# Side-chain swaps in an antibody Fv against NusA

How does an antibody grip a surface where acids, bases and greasy side chains lie side by side? The target is the probable transcription termination protein NusA from Halococcus morrhuae, and the site is a largely helical patch with leucines set among charged residues. Covering a leucine is generally favorable, but covering a charge strips away its water, a cost that a well-placed polar partner has to repay.

Every structure and binding outcome here is a computational estimate, and none has been measured. Residues are numbered sequentially along each chain, not by an antibody numbering scheme.

The target sequence is: MRVTLSDTALRHIALFEDVTGASAVDCLVDDDRVCFLVATGEMSDAIGPDGTTVEQVEERLDKRVSLVENADTAELFVANALAPAVVHNVTISENASTVAYAEVDRADTGVAIGRDGETIETARRLAERQFDIDDIELA

The starting Fv is: VH: EVQLVQSGAEVKKPGSSVKVSCKASGYTFSRYNIGWVRQAPGQGLEWMGSIIPSLGFTKYAQKFQGRVTITADESTTTAYMELSGLTSDDTAVYYCAREEQGSGFDYWGQGTTVTVSS VL: EIVLTQSPDFQSVTPKEKVTITCRASQHIGSYLHWYQQKPDQPPKLLIKYADKSISGVPSRFSGSGSGTDFTLTINGLEAEDAGTYYCQQSYETPYTFGPGTKVDIK

The two are predicted to dock like this:
Amino acid sequence: MRVTLSDTALRHIALFEDVTGASAVDCLVDDDRVCFLVATGEMSDAIGPDGTTVEQVEERLDKRVSLVENADTAELFVANALAPAVVHNVTISENASTVAYAEVDRADTGVAIGRDGETIETARRLAERQFDIDDIELA
Amino acid sequence: EVQLVQSGAEVKKPGSSVKVSCKASGYTFSRYNIGWVRQAPGQGLEWMGSIIPSLGFTKYAQKFQGRVTITADESTTTAYMELSGLTSDDTAVYYCAREEQGSGFDYWGQGTTVTVSS
Amino acid sequence: EIVLTQSPDFQSVTPKEKVTITCRASQHIGSYLHWYQQKPDQPPKLLIKYADKSISGVPSRFSGSGSGTDFTLTINGLEAEDAGTYYCQQSYETPYTFGPGTKVDIK
């Protein structure tokens, strides 16, 4: 899958990859935060011991950083994007629009939404970009 | 071994154009940007623009917008910079240099001296 | 456009002594700051990327520090071959810009 990356996103990816040694396949840039879509299997390199590597990225960007692990299927991708919430199942419905229904553990609904809806909104943006998913609903 | 080899020195009249070539070797050409930086005699460094070969996009400093054209030929691994409407203020050494998306220019061409005189 | 300033404009330094060069950005640029050395009639050479990251083949006496708006290049134990002009450059946004340079001579 190829997405259009802004000039700023490309520069942030280059810095991220240089600091962490992990690869990023997408990057969402907001005013005070950045989200990297990390290549499958490379999350531990991106995070580093006790989170010290991703903390260095945050310091160098002077922005909050969040990480989502990429996946080959839409279902796993949506589950990854809602981490650390426990997702029991994801069902993709393709009718007039494509909607992912994520069955999230009851204790983790707030985690899946995130503060001010930040986690679920980030998940929706990535899912649309990578899989043409129009929305994510928590079940 | 990474190398950037530029075309030779040029003497130009005001109002003409110059096209400088930059032949790259020793690396995967499409993975890195090529930037163009000039230096007037006794002066500092001035970025003119860059090309992202993998995307075919160019970015130009606003100062040069409309006068500079930067291109690349992947089959010959050569980048080009053409500057039109030359004035004596364009007399400088012109460098091509490689970068990986804002990580600094790690390899530079030898420079091409362009002299604009009547 | 981001303006970079450098201090001092010129230093004459005894060999083996420490050289400190500062670069200040007109706005916050995170760690998107790089350092170059240029000798007469030569292209610039990259010394430090991303404020403090070393470059293979560059002597360990060269180090960088800083983030945000204030950055420092340090040459710890100046050698005769280090004479030249030193430039900072930002890549936070286009147009990329360079500092005006700091000339370092051997006393």

In the starting model, VL Tyr32 and VL Tyr50 lie against target Leu15, while VL Lys49 and VL Lys53 pair with target Asp18 and VL Asp52 pairs with target Arg60. VH Leu55 and VH Gln101 touch target Leu10, and VH Lys59 forms a salt bridge with target Asp7. Each step is made on the baseline, the best design so far, and judged against it.

## VL His28→Tyr

What does a larger aromatic ring do at this CDR-L1 position? The variant is predicted to bind far worse. VL His28 only grazes target Asp62, and with tyrosine the Fv cannot be placed reliably on the target. So faint an original contact does not explain so large a loss. Histidine stays.

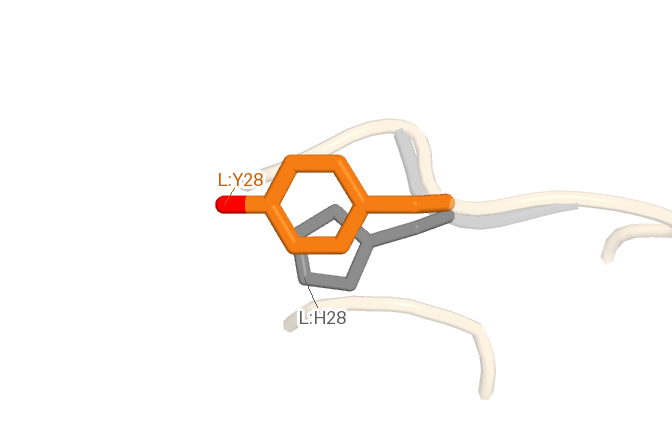
VL His28→Tyr, with the old side chain in gray and the new in orange; target residues, blue in these close-ups, are too distant to appear here. Throughout, dashed lines are the polar contacts of just the one model drawn; the text counts only contacts that most of the models share.

## VL His28→Gln

Would a flexible, neutral amide suit the same spot? Predicted affinity decreases sharply. The light touch on target Asp62 again gives way to an uncertain binding mode, leaving no trustworthy new contacts to examine. Since glutamine has no ring, aromatic bulk alone cannot account for both results. The baseline is unchanged.

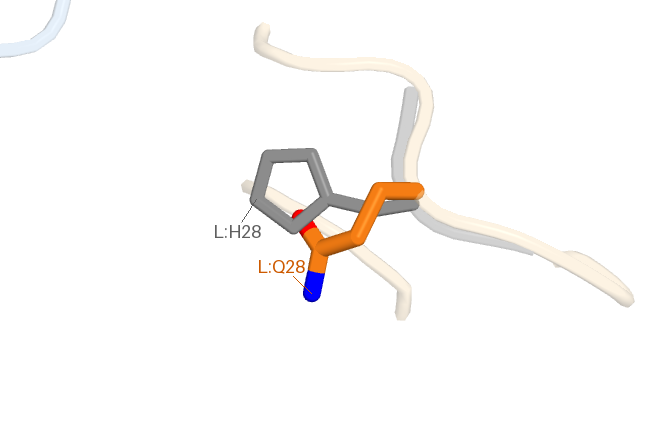
VL His28→Gln, with no target residue near enough to show.

## VL His28→Arg

And what about a long, positively charged side chain? This version is predicted to bind better. Where histidine merely brushes target Asp62, arginine forms a salt bridge with it. Reach and charge together are the likely reason, since neither tyrosine nor glutamine can offer an ion pair. VL Arg28 joins the baseline.

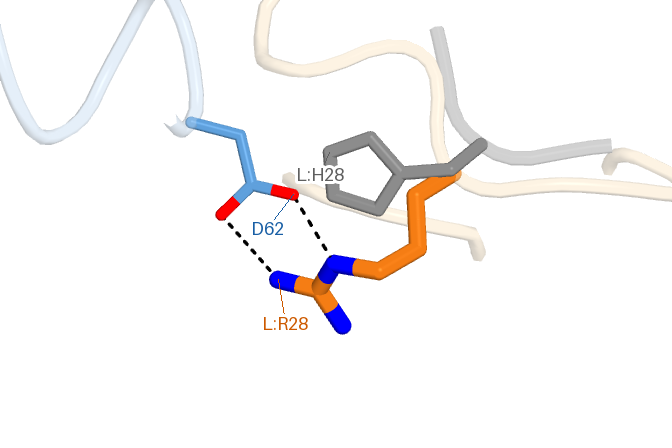
VL His28→Arg beside target Asp62.

## VH Glu100→Trp

What happens when an acid in CDR-H3 becomes the largest aromatic residue? Predicted affinity stays about the same. Tryptophan, like glutamate, hardly meets target Ala14. Elsewhere, VH Phe57 settles against target Asp7 and VH Gln101 against target Ala14, but these additions bring no clear advantage, and the swap is not kept.

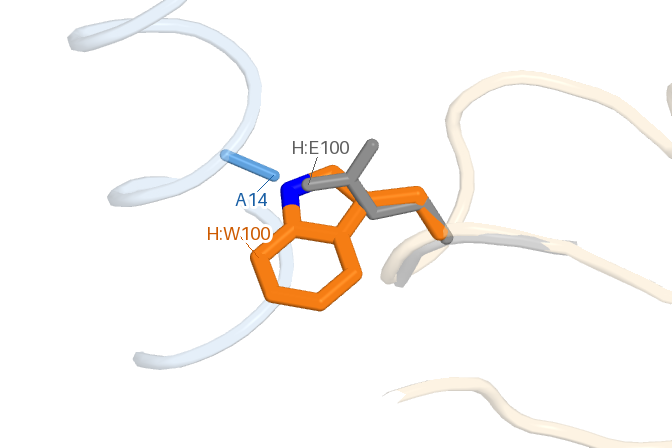
VH Glu100→Trp with target Ala14.

## VH Glu100→Thr

Does a small, uncharged residue behave differently here? The swap is predicted to be harmless, with no clear benefit. Threonine also just skims target Ala14. Neighboring VH Gln101 gains a hydrogen bond to target Asp7 and contact with target Arg11, while VL Lys53 stops packing against target Asp18. Removing the negative charge seems insufficient by itself, and the baseline keeps glutamate.

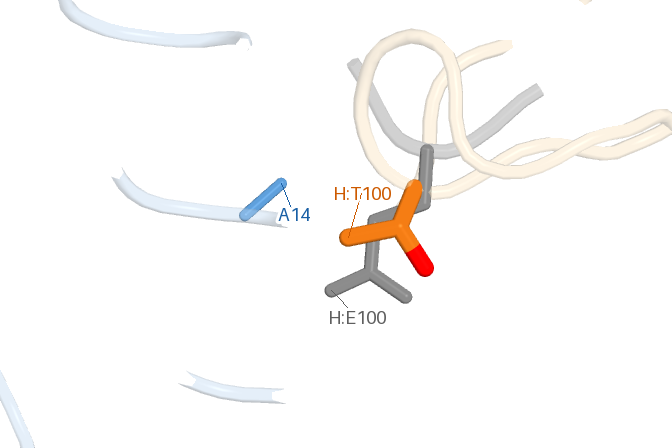
VH Glu100→Thr with target Ala14.

## VH Leu55→Ser

How does the Fv respond when a CDR-H2 leucine becomes small and polar? The swap is predicted to weaken binding. In the baseline, VH Leu55 rests against target Asp7 and Leu10, whereas serine holds no lasting contact. VL Tyr32 also loses its packing against target Arg11, although VH Gln101 gains some there. Lost nonpolar cover with no bond from serine in return is a plausible cause, and leucine stays.

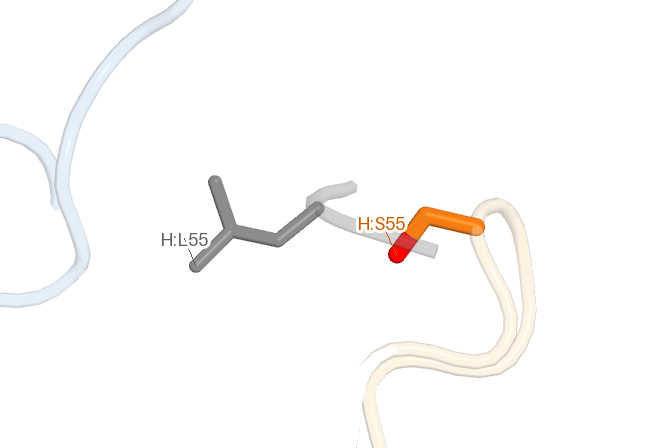
VH Leu55→Ser, with the old binder overlaid on the new pose and no target residue in range.

## VH Glu100→Tyr

What does a phenol ring do in place of the CDR-H3 glutamate? It comes out ahead in the prediction. Tyrosine packs against target Ala14, which glutamate, threonine and tryptophan scarcely touch. An alanine methyl group offers a small nonpolar seat for a ring, and the tryptophan result suggests that fit matters more than size. VH Tyr100 is carried forward.

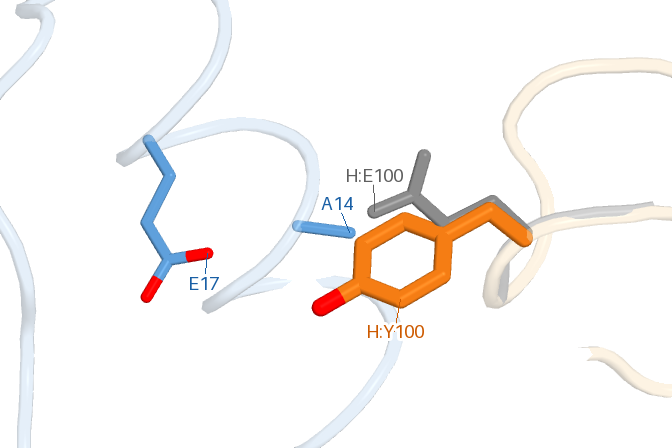
VH Glu100→Tyr with target Ala14 and Glu17.

## VH Ser50→His + VL Tyr50→Met

What follows from putting histidine into CDR-H2 and methionine into CDR-L2 together? The pair is predicted to be very harmful. In the baseline, VH Ser50 has no stable target contact, but VL Tyr50 lies against target Leu15 and Asp18 and hydrogen-bonds through its backbone to target Arg60. The variant yields no dependable complex. Losing the ring is a reasonable suspect, though neither swap is tested alone. Both are dropped.

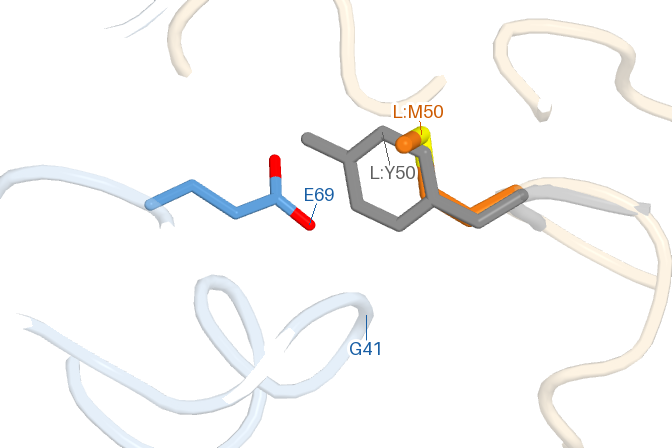
VL Tyr50→Met, with the old binder overlaid on the new pose and target Gly41 and Glu69 shown.

## VH Ser50→Met

Does a longer, nonpolar side chain matter at this CDR-H2 position? Predicted binding is essentially unchanged. Methionine engages the target no more steadily than serine does. There appears to be room for a larger residue, but filling it this way earns nothing, so the baseline stands.

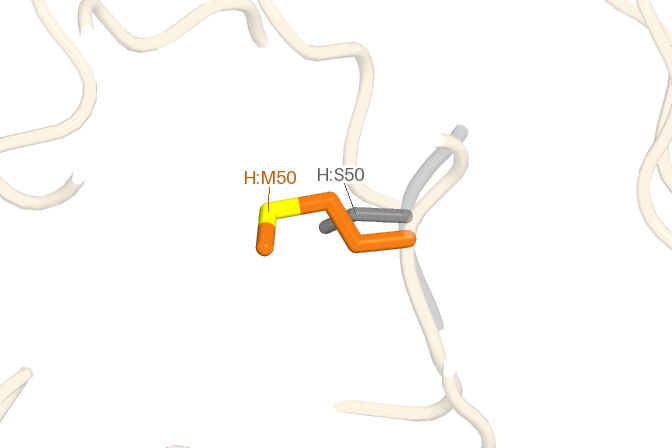
VH Ser50→Met, with no target residue close enough to draw.

## VH Ser50→Tyr + VH Phe57→Arg

What if CDR-H2 takes on both a tyrosine and a positive charge? Predicted affinity increases. Neither old residue has a persistent target contact. Now VH Tyr50 hydrogen-bonds to target Asp7 and Arg11, while VH Arg57 forms a salt bridge with target Asp7 and a hydrogen bond to the backbone of target Leu5. A tyrosine hydroxyl can both donate and accept, which suits a spot between an acid and a base.

Elsewhere, VH Tyr100 gains a hydrogen bond to target Glu17, and VH Leu55 loses its contacts with target Asp7 and Leu10. The polar network may outweigh that lost packing, but the credit cannot be divided between the swaps. Both enter the baseline.

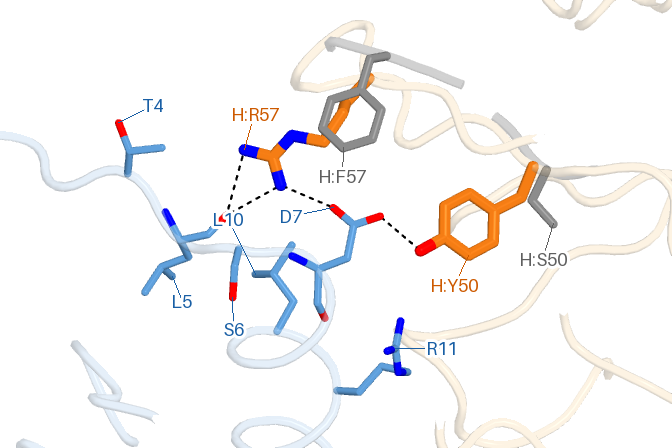
VH Ser50→Tyr + VH Phe57→Arg, with target residues including Leu5, Asp7, Leu10 and Arg11.

## VL Thr94→Arg

How does an arginine fare in CDR-L3? It falls far behind in the prediction. VL Thr94 sits at the edge of contact with target Arg11, and the variant has no convincing placement on the target. Crowding or repulsion between the arginines could be responsible, though there is no reliable structure to confirm either. Threonine is retained.

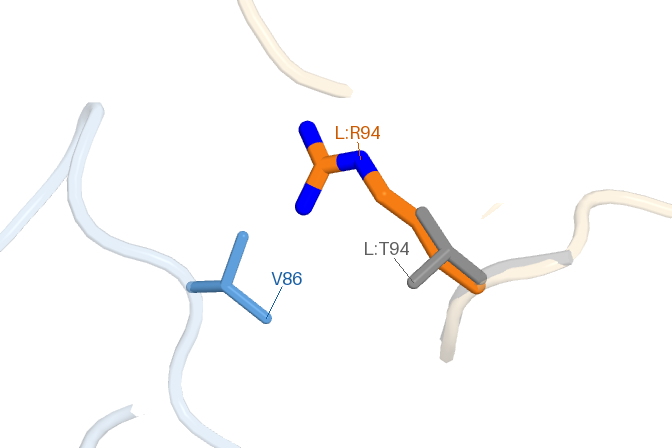
VL Thr94→Arg, with the old binder overlaid on the new pose and target Val86 shown.

## VH Tyr100→Lys

What comes of trading the CDR-H3 ring for a flexible amine? The two designs come out about level in the prediction. Tyrosine's packing against target Ala14 and hydrogen bond to target Glu17 give way to a glancing contact with Ala14, and no salt bridge appears.

VH Tyr50 loses its hydrogen bond to target Arg11, VL Tyr96 its packing there, and VH Lys59 its packing against target Asp7. In exchange, VH Gln101 meets target Arg11 and VL Lys53 meets target Arg60. These contacts do not readily explain the tie, which cautions against treating the ring as essential. The baseline keeps tyrosine.

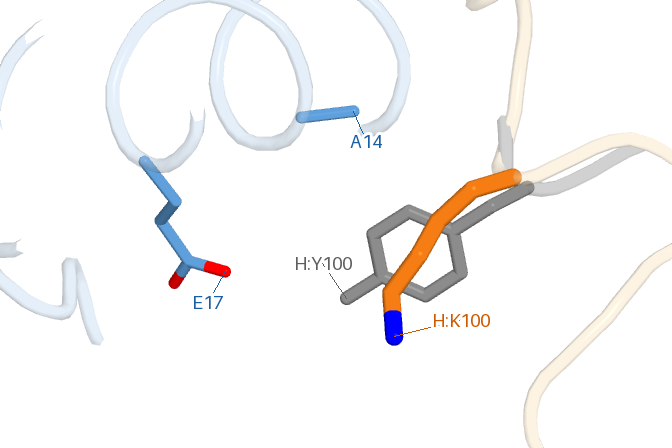
VH Tyr100→Lys with target Ala14 and Glu17.

## VL Tyr32→His

What does a smaller, more polar ring do in CDR-L1? It is predicted to weaken binding greatly. VL Tyr32 nestles among target Arg11, His12, Leu15 and Leu61, hydrogen-bonding to His12 and to the backbone of Arg11. With histidine, the arrangement of the complex becomes uncertain. The shorter side chain probably cannot both cover the leucines and reach the polar partners. Tyrosine remains.

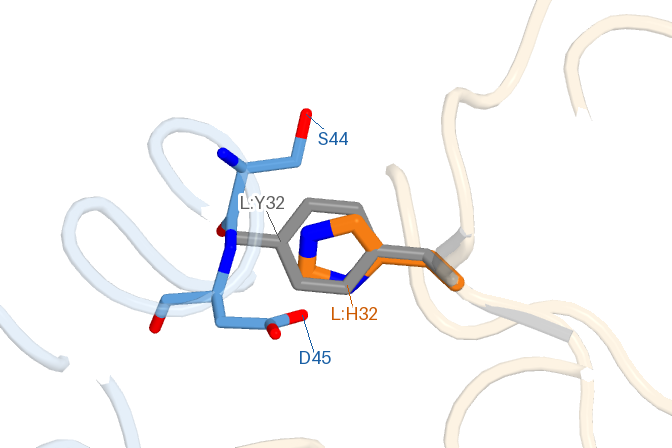
VL Tyr32→His, with the old binder overlaid on the new pose and target Ser44 and Asp45 shown.

## VL Ser31→Glu + VL Tyr92→Gln

How do an acid in CDR-L1 and an amide in CDR-L3 work together? This design is predicted to bind worse. VL Glu31 keeps serine's packing and backbone hydrogen bond with target Arg60 and adds a salt bridge to it. VL Gln92 preserves the bond from its own backbone to target Arg11. VL Tyr32 gains a hydrogen bond to the backbone of target His12, while VL Lys53 loses packing against target Asp18.

The contacts leave the decline unexplained, and either swap could be responsible. Target Arg60 already has VL Asp52 as a partner, so another acid may not repay the cost of shedding water. Neither swap is kept.

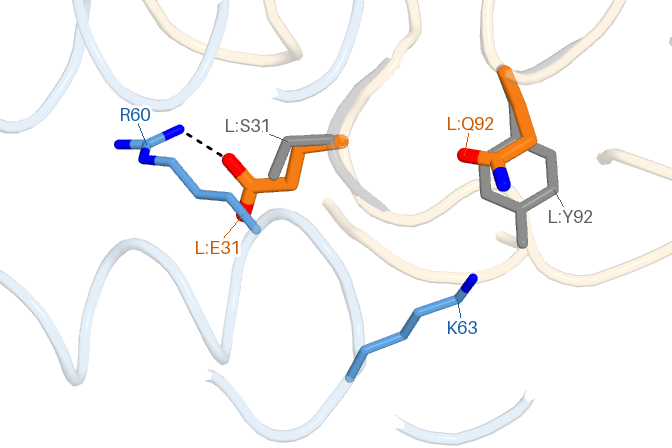
VL Ser31→Glu + VL Tyr92→Gln with target Arg60 and Lys63.

## VH Ser50→Tyr + VH Phe57→Arg + VH Glu100→Tyr + VL His28→Arg

The best design of the series carries these four swaps. It is predicted to bind far better than the starting Fv, and its interface is modelled with confidence.

Its sequence is: VH: EVQLVQSGAEVKKPGSSVKVSCKASGYTFSRYNIGWVRQAPGQGLEWMGYIIPSLGRTKYAQKFQGRVTITADESTTTAYMELSGLTSDDTAVYYCAREYQGSGFDYWGQGTTVTVSS VL: EIVLTQSPDFQSVTPKEKVTITCRASQRIGSYLHWYQQKPDQPPKLLIKYADKSISGVPSRFSGSGSGTDFTLTINGLEAEDAGTYYCQQSYETPYTFGPGTKVDIK

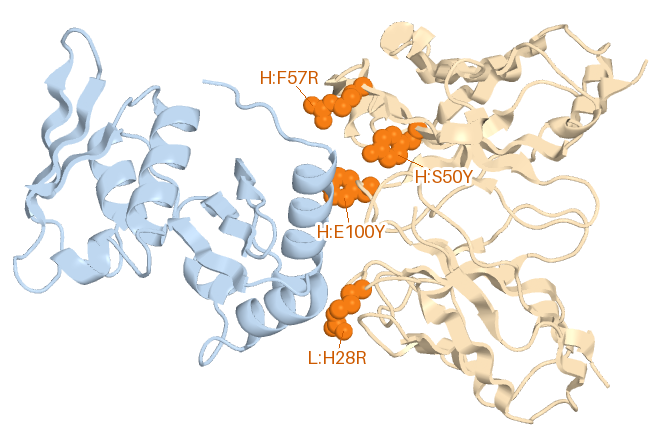
The whole final complex, with the target in pale blue, the Fv in pale orange and the side chains that differ from the start as orange spheres.

## What this site wants from a binder

The predictions favor an aromatic core, with VL Tyr32 and VL Tyr50 over target Leu15 and its neighbors. The evidence is firmer for VL Tyr32, which is tested alone. Around that core they favor matched charges: VL Arg28 for target Asp62, VH Arg57 and VH Lys59 for target Asp7, and the untested pairings of VL Lys49 and VL Lys53 with target Asp18 and VL Asp52 with target Arg60.

Tyrosine at VH position 50, favored together with VH Arg57, supplies a hydroxyl between target Asp7 and Arg11. At VH position 100, tyrosine fits against target Ala14, although lysine does about as well in the final setting.

The predictions disfavor tyrosine or glutamine at VL position 28, histidine at VL position 32, and arginine at VL position 94 near target Arg11. They also argue against serine at VH position 55 while its leucine touches the target, and against the pairs VH Ser50→His + VL Tyr50→Met and VL Ser31→Glu + VL Tyr92→Gln. An extra salt bridge does not guarantee higher predicted affinity, so the favored approach is to preserve the tyrosine core and add basic side chains where they can reach target Asp7 and Asp62.